Tuning a nanobody against a SnoaL-like protein

The target is a SnoaL-like domain-containing protein from Nocardiopsis.

Target sequence: MGYPAERQRDLTVSALASTIGREHIRLSYEYLNRRDVEGYASLVDPVARFRGPGPRLARGPQAAAELLIGLLPETSTHTLHRIVIEDDQAAVSGTLTTADSTGHDFVDFFSISDHGLLLSWRRFLSA

Starting nanobody, numbered sequentially along the chain: EVQLQASGGGFVQPGGSLRLSCAASGATFSNYIMGWFRQAPGKEREFVSAIDSGRVERHYYADSVKGRFTISRDNSKNTVYLQMNSLRAEDTATYYCAWIDPARLSEKNAYWGQGTQVTVSS

The predicted pose of the binder on its target:
Amino acid sequence: MGYPAERQRDLTVSALASTIGREHIRLSYEYLNRRDVEGYASLVDPVARFRGPGPRLARGPQAAAELLIGLLPETSTHTLHRIVIEDDQAAVSGTLTTADSTGHDFVDFFSISDHGLLLSWRRFLSA
Amino acid sequence: EVQLQASGGGFVQPGGSLRLSCAASGATFSNYIMGWFRQAPGKEREFVSAIDSGRVERHYYADSVKGRFTISRDNSKNTVYLQMNSLRAEDTATYYCAWIDPARLSEKNAYWGQGTQVTVSS
Repeated sequence: MGYPAERQRDLTVSALASTIGREHIRLSYEYLNRRDVEGYASLVDPVARFRGPGPRLARGPQAAAELLIGLLPETSTHTLHRIVIEDDQAAVSGTLTTADSTGHDFVDFFSISDHGLLLSWRRFLSA
Repeated sequence: EVQLQASGGGFVQPGGSLRLSCAASGATFSNYIMGWFRQAPGKEREFVSAIDSGRVERHYYADSVKGRFTISRDNSKNTVYLQMNSLRAEDTATYYCAWIDPARLSEKNAYWGQGTQVTVSS
């Protein structure tokens, strides 16, 4: 005989939510490095809004994935240095290394939906 | 009524293995997150591993267990498993399974089962 489960509020569920969000952020860069549009899109919330350079705005999973992958220099690779998450907001710092081994430092900002999916994205690059 | 039955705990020497099971009934949970948490005496309950069977099945692990623990799911039995290998003394804890509605993840609500004791000692 199984035990009745009790529905209750528990702070350790907050740790799971943070872990899911952090893993989705980390995995998103792996998909970018592999140019995996479908993989990236699977991490993006249906109502996501990703802001590209200038006036570009992508809405939804497919458009967000295509925007970010389309922005990548050929054979470039992300290396992450720090992921900071507070509630539903995250900042990621890292270096984008291009084919000529030139590194470009970046900071990305995300928001994370109630379902642990990426809801918004904006990248800032060093000069 | 949701019911969660965790089992498979026991006594094991360091380096050994155990397999925990969590059987769920009373609701359809094919799209839900099933997670494992643990609590050692005098410590806060902590996240161990979770499996999300939503649009894309994903597995999540706390850093302390990556590479040693493997989570899996058998939908035909509504059961989630945690294969624990290379066990260490610090893995000693009561292990709890939880069922989390992904739509309510931000509300920090979960259905909790009874714990099963895992003891790793010489």

All structures and changes in binding described here come from a computer model judging predicted interfaces, and none has been measured.

The first mutant, P102->L + L105->G, comes out far behind the starting template in the prediction. Both positions lie in CDR3, where P102 grazes the target's D114 and H115, and L105 rests against its A17. The model cannot place the mutant reliably. Glycine removes a hydrophobic side chain and loosens the loop, and losing proline may loosen it further, but either swap could be responsible.

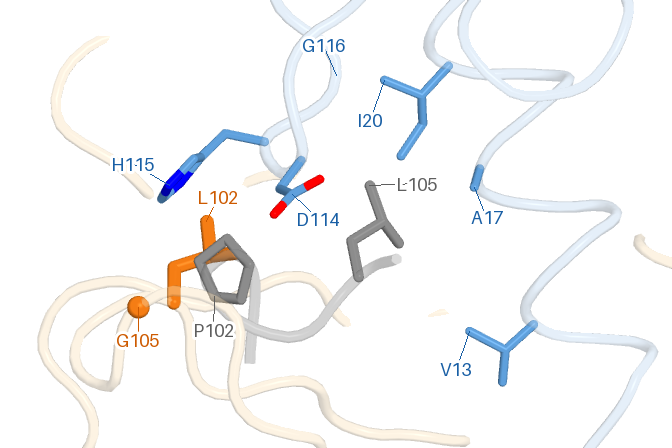
P102->L + L105->G laid onto the template's pose near target A17, D114 and H115, with old side chains in gray, new ones in orange and target residues in blue. The close-ups each come from a single predicted structure, whose polar contacts are dashed; the description keeps to bonds found in a majority of the models.

With R55->Y, the modelled interface deteriorates. This CDR2 arginine only brushes the target's A41 and S42, yet tyrosine leaves the binding position uncertain. The target's acidic E38 is nearby, so the positive charge may matter more than those light contacts suggest.

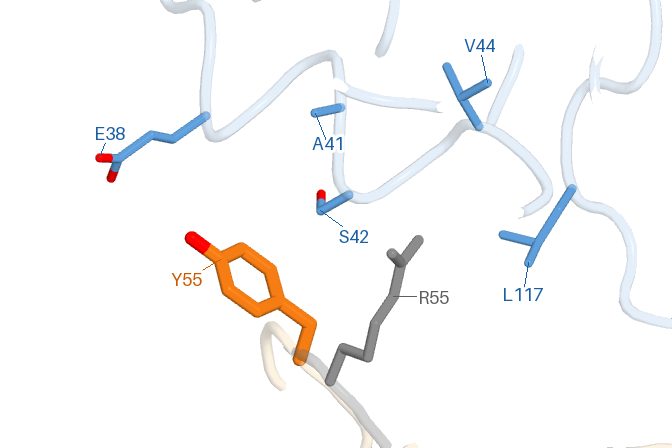
R55->Y near target E38, A41 and S42.

I100->V + A103->R ranks worse than the template. In CDR3, I100 leans on the target's L16, while A103 just reaches its H115. The mutant trims a hydrophobic side chain and adds a long, charged one, and with no dependable structure their effects cannot be separated.

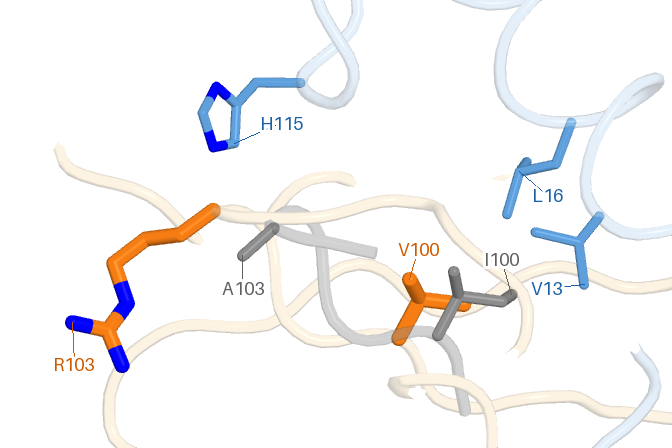
I100->V + A103->R with target V13, L16 and H115.

R55->F + Y111->H is less likely to bind, by the model. It takes the charge off binder position 55 and puts a smaller, more polar ring in place of CDR3's Y111, which lies against the target's A5 and R7. No clear binding arrangement emerges, and either change could contribute.

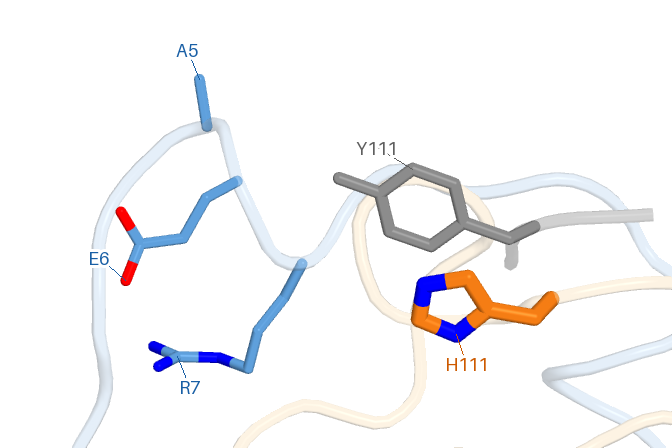
Y111->H beside target A5, E6 and R7.

A103->G comes out behind in the prediction. The alanine's faint touch on target H115 disappears, and glycine makes no consistent contact. The binder gains contacts from P102 to target H115 and from W112 to target T12, but loses R45's salt bridge to target D10, S106's hydrogen bond to target D114 and V2's packing against target A5. Such scattered changes suggest that a more flexible CDR3 alters how the whole nanobody sits.

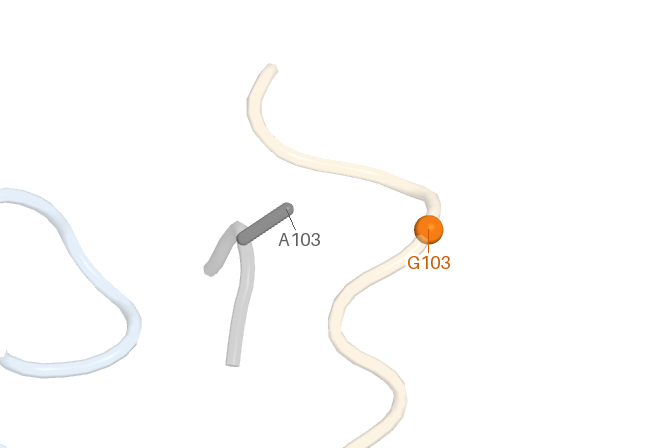
A103->G, with the old binder laid onto the new pose and no target residue close enough to draw.

With N109->W, the modelled interface improves. The CDR3 asparagine hydrogen-bonds to the backbone of target R9, whereas tryptophan spreads across the target's strand at R7, Q8 and R9. A broad aromatic ring suits the long stems of such side chains. That apparently outweighs losing the hydrogen bond, along with the contacts of binder R58 with target L43 and binder K108 with target S14. This mutant becomes the template.

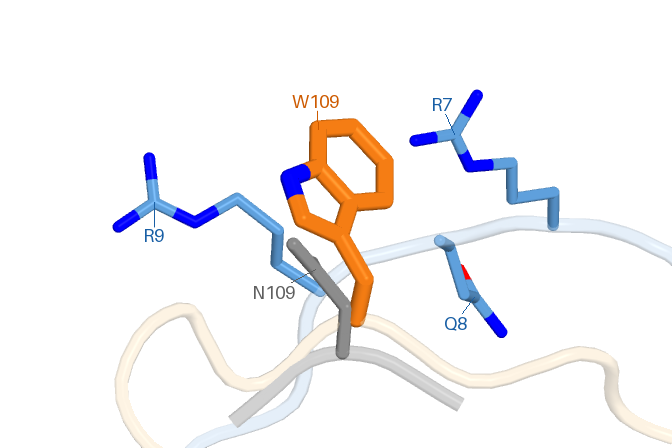
N109->W against target R7, Q8 and R9.

P102->Q ranks worse than the new template. Glutamine presses against target H115, which proline only skims, but binder K108 loses its contact with target L11. The closer local fit may not pay for giving up proline's rigidity in this setting.

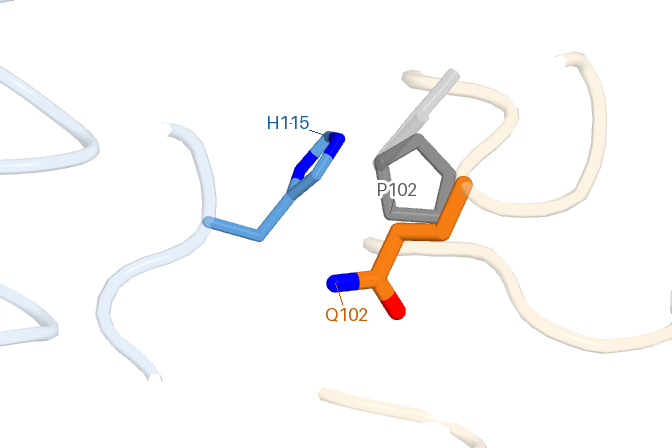
P102->Q beside target H115.

I33->Y comes out about level in the prediction. The CDR1 isoleucine is at the edge of contact with L16 and I20 on a target helix, and the larger tyrosine settles against I20. Meanwhile, binder R45 loses its contact with target T12, so gain and loss may cancel. The template keeps its isoleucine.

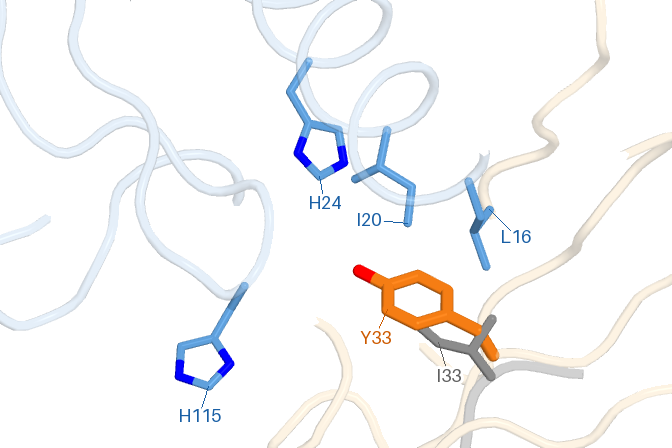
I33->Y near target L16, I20 and H24.

The model finds I100->T far less likely to bind. In this template I100 makes only light contact with target L16, yet threonine leaves the complex without a trustworthy structure. A hydroxyl probably sits badly beside the target's hydrophobic V13 and L16, and isoleucine may also support CDR3's own shape.

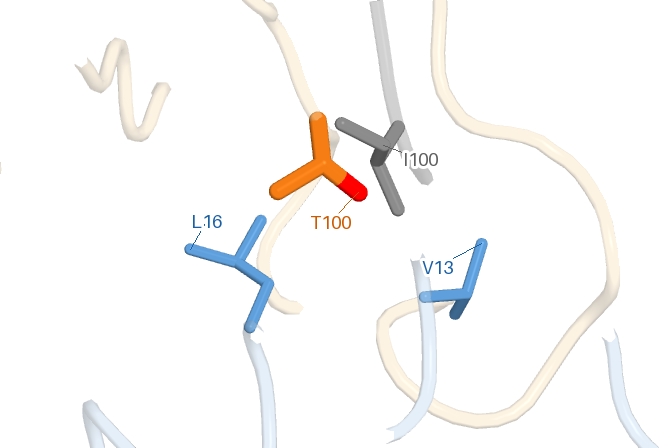
I100->T near target V13 and L16.

I100->V + W109->N falls far behind in the prediction. Valine does rest against target L16, but the restored asparagine gives up tryptophan's coverage of target R7, Q8 and R9, merely grazing R9 and V13. Binder A50 and K108 also lose their contacts with target L16 and L11, respectively. Undoing the earlier gain at 109 probably explains part of the drop, and valine's share is unknown.

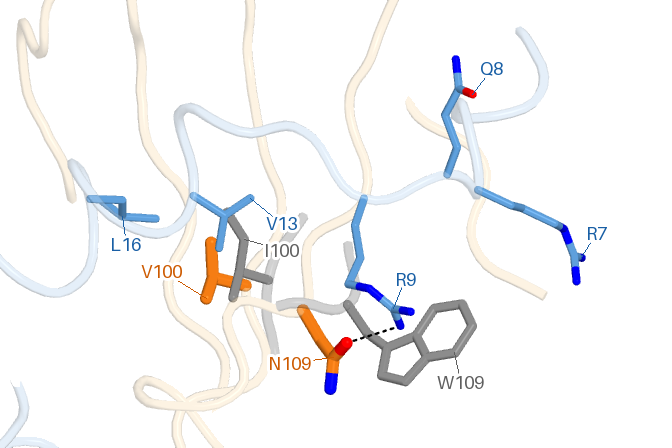
I100->V + W109->N with target R7, Q8, R9, V13 and L16.

With A103->G + A110->L, the modelled interface deteriorates sharply. In the template, A103 skims target H115, and A110, also in CDR3, forms a backbone hydrogen bond with target Q8. The model finds no convincing placement for the mutant. Glycine at 103 has already fared poorly alone, and leucine may add crowding where the two backbones meet.

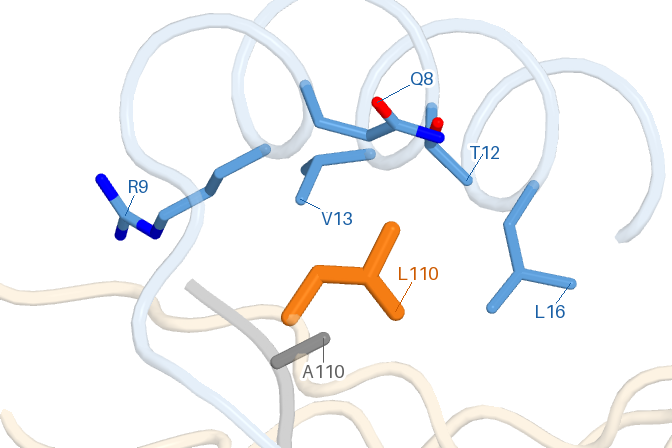
A110->L near target Q8, T12, V13 and L16.

A110->V + Y111->V ranks far worse. The backbone bond from binder position 110 to target Q8 is lost, as is the tyrosine's contact with target A5 and R7, and neither valine finds a lasting partner. The nanobody shifts, and its framework residues V2 and L4 let go of target A5. Together, the swaps seem to unseat it from the target's N-terminal stretch.

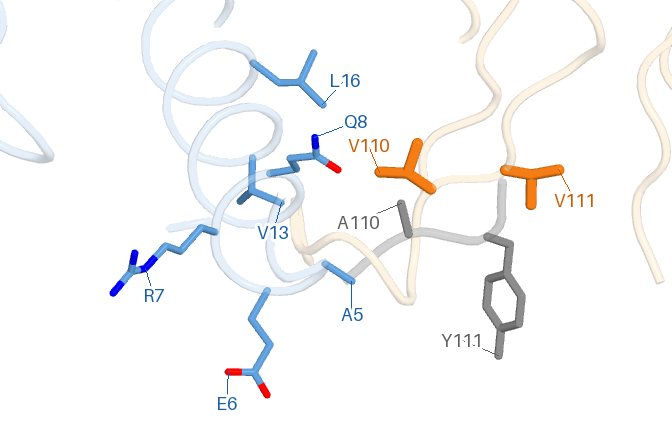
A110->V + Y111->V along target A5, E6, R7 and Q8.

Y111->S is far less likely to bind, by the model. Serine is too short to replace the ring lying against target A5 and R7, and the binding position becomes uncertain. This lone swap points to the tyrosine as an anchor, consistent with the poor showing of the pairs containing histidine or valine here.

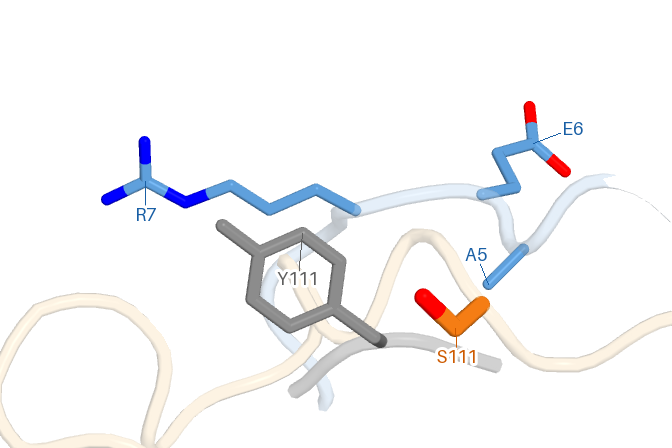
Y111->S laid onto the template's pose beside target A5, E6 and R7.

I33->Y + P102->Q comes out ahead in the prediction. Tyrosine now lies against both L16 and I20 of the target, turning isoleucine's marginal contacts into fuller hydrophobic ones, while glutamine only brushes target H115. Binder R58 gains a hydrogen bond to target Y31, and binder R45 loses its contact with target T12. Separately, these swaps ranked level and worse, so the benefit seems to need both, for reasons the contacts only partly explain. Both enter the template.

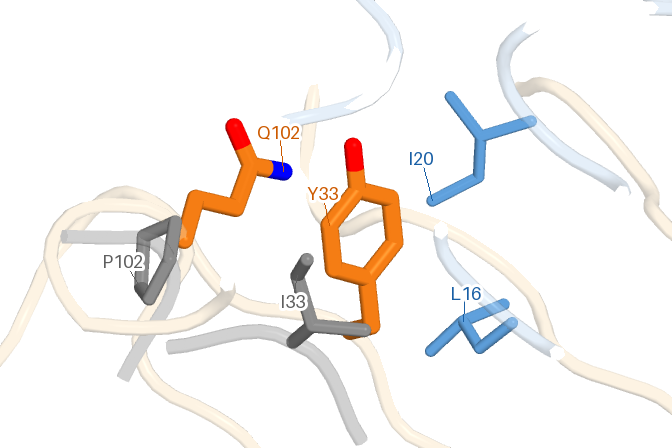
I33->Y + P102->Q with target L16 and I20.

With S106->H, the modelled interface deteriorates. This CDR3 serine nestles against the target's D114 and H115 and hydrogen-bonds to H115. Histidine keeps only the D114 contact, suggesting that a small hydroxyl fits this target loop better than a ring does.

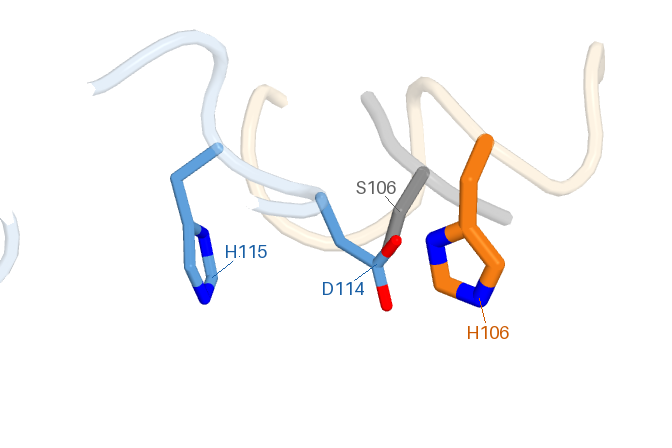
S106->H beside target D114 and H115.

Q102->R + W109->Y ranks worse. Arginine, like glutamine, hardly reaches target H115, and tyrosine lies along target R7, Q8 and R9 as tryptophan does. The losses appear elsewhere: binder Q3 leaves target G2, binder Y33 leaves target L16, and binder R58 drops its hydrogen bond to target Y31. The smaller ring or the added charge could be the cause.

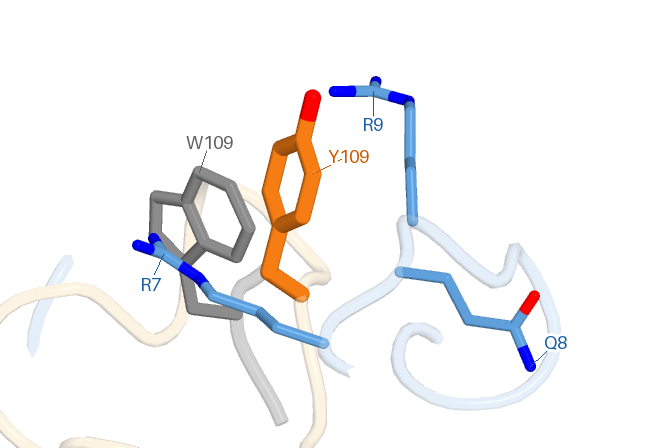
W109->Y against target R7, Q8 and R9.

A110->V comes out behind in the prediction. Valine keeps the backbone bond to target Q8 and even adds contact with target V13. However, binder W112 loses its hydrogen bond to that same Q8's backbone, and binder Y33 loses touch with target L16. Extra bulk here probably nudges the chains out of their best alignment, which would also fit the earlier pairs with leucine or valine at this position.

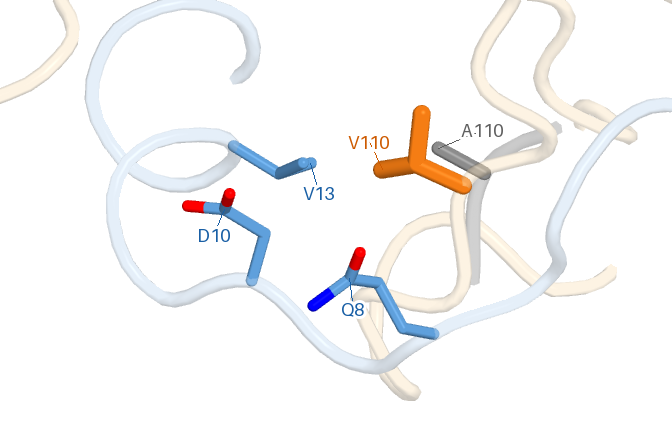
A110->V near target Q8, D10 and V13.

R58->K is more likely to bind, by the model. The CDR2 arginine touches target L27 and hydrogen-bonds to target Y31 and S42. Lysine gives up the Y31 bond, keeps the other contacts and also meets the target's H24 and L43. Binder V56 gains contact with target E38 and S42, and binder Q3 with target P4. The slimmer side chain appears to let CDR2 settle closer to the helices, and the swap is kept.

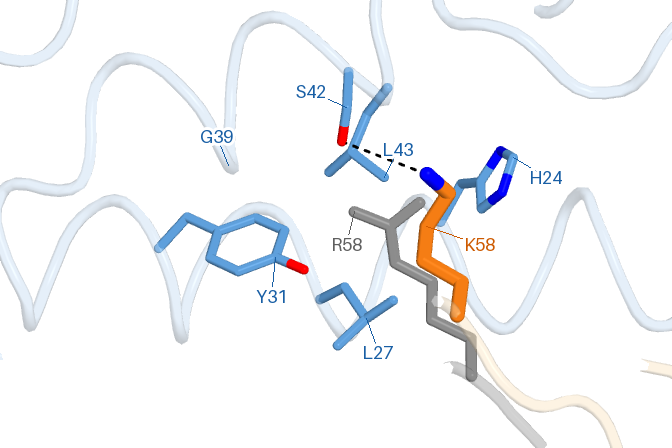
R58->K among target H24, L27, Y31, S42 and L43.

The best design overall therefore carries I33->Y + R58->K + P102->Q + N109->W. It ranks far better than the starting nanobody, and the model is confident in its interface.

Final sequence: EVQLQASGGGFVQPGGSLRLSCAASGATFSNYYMGWFRQAPGKEREFVSAIDSGRVEKHYYADSVKGRFTISRDNSKNTVYLQMNSLRAEDTATYYCAWIDQARLSEKWAYWGQGTQVTVSS

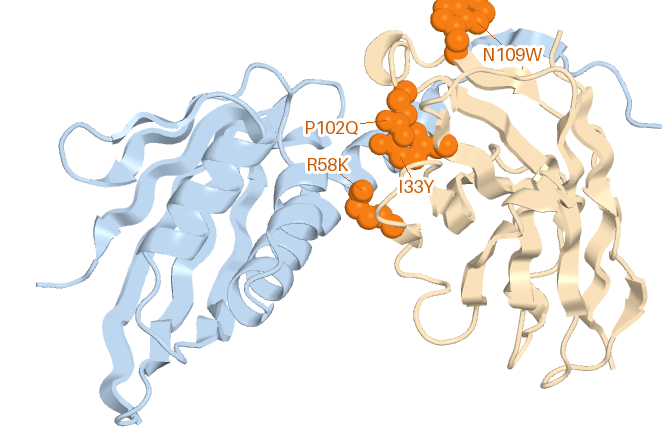
The final complex, with the target in pale blue, the binder in pale orange and the side chains that differ from the start as orange spheres.

The predictions favor a binder that follows the target's N-terminal stretch closely. Binder V2, L4, K108, A110 and W112 make backbone hydrogen bonds between target Y3 and D10, and binder R45 adds a salt bridge to D10. Large aromatics suit this region, with tryptophan at binder position 109 over target R7 to R9, and tyrosine at 111 against target A5 and R7. Between them, position 110 does best as a small alanine.

Along the target helix bearing V13, L16, A17 and I20, the model favors hydrophobic cover, supplied by binder F37, F47, I100 and L105, and by Y33 when paired with Q102. Binder Y60 extends this to target H24 with a hydrogen bond. Farther across, it prefers lysine at binder position 58, reaching target L27, S42 and L43, and arginine at 55, which forms a salt bridge with target E38 in the final design. Beside target D114 and H115, the binder's small S106 is preferred.

The changes to avoid, by these predictions, are shrinking the binder's aromatic anchors, enlarging positions 106 or 110, making 100 polar, putting glycine at 103, and trading the charge at 55 for a ring. A new local contact is no guarantee of a better predicted interface, since it can come at the cost of others some distance away.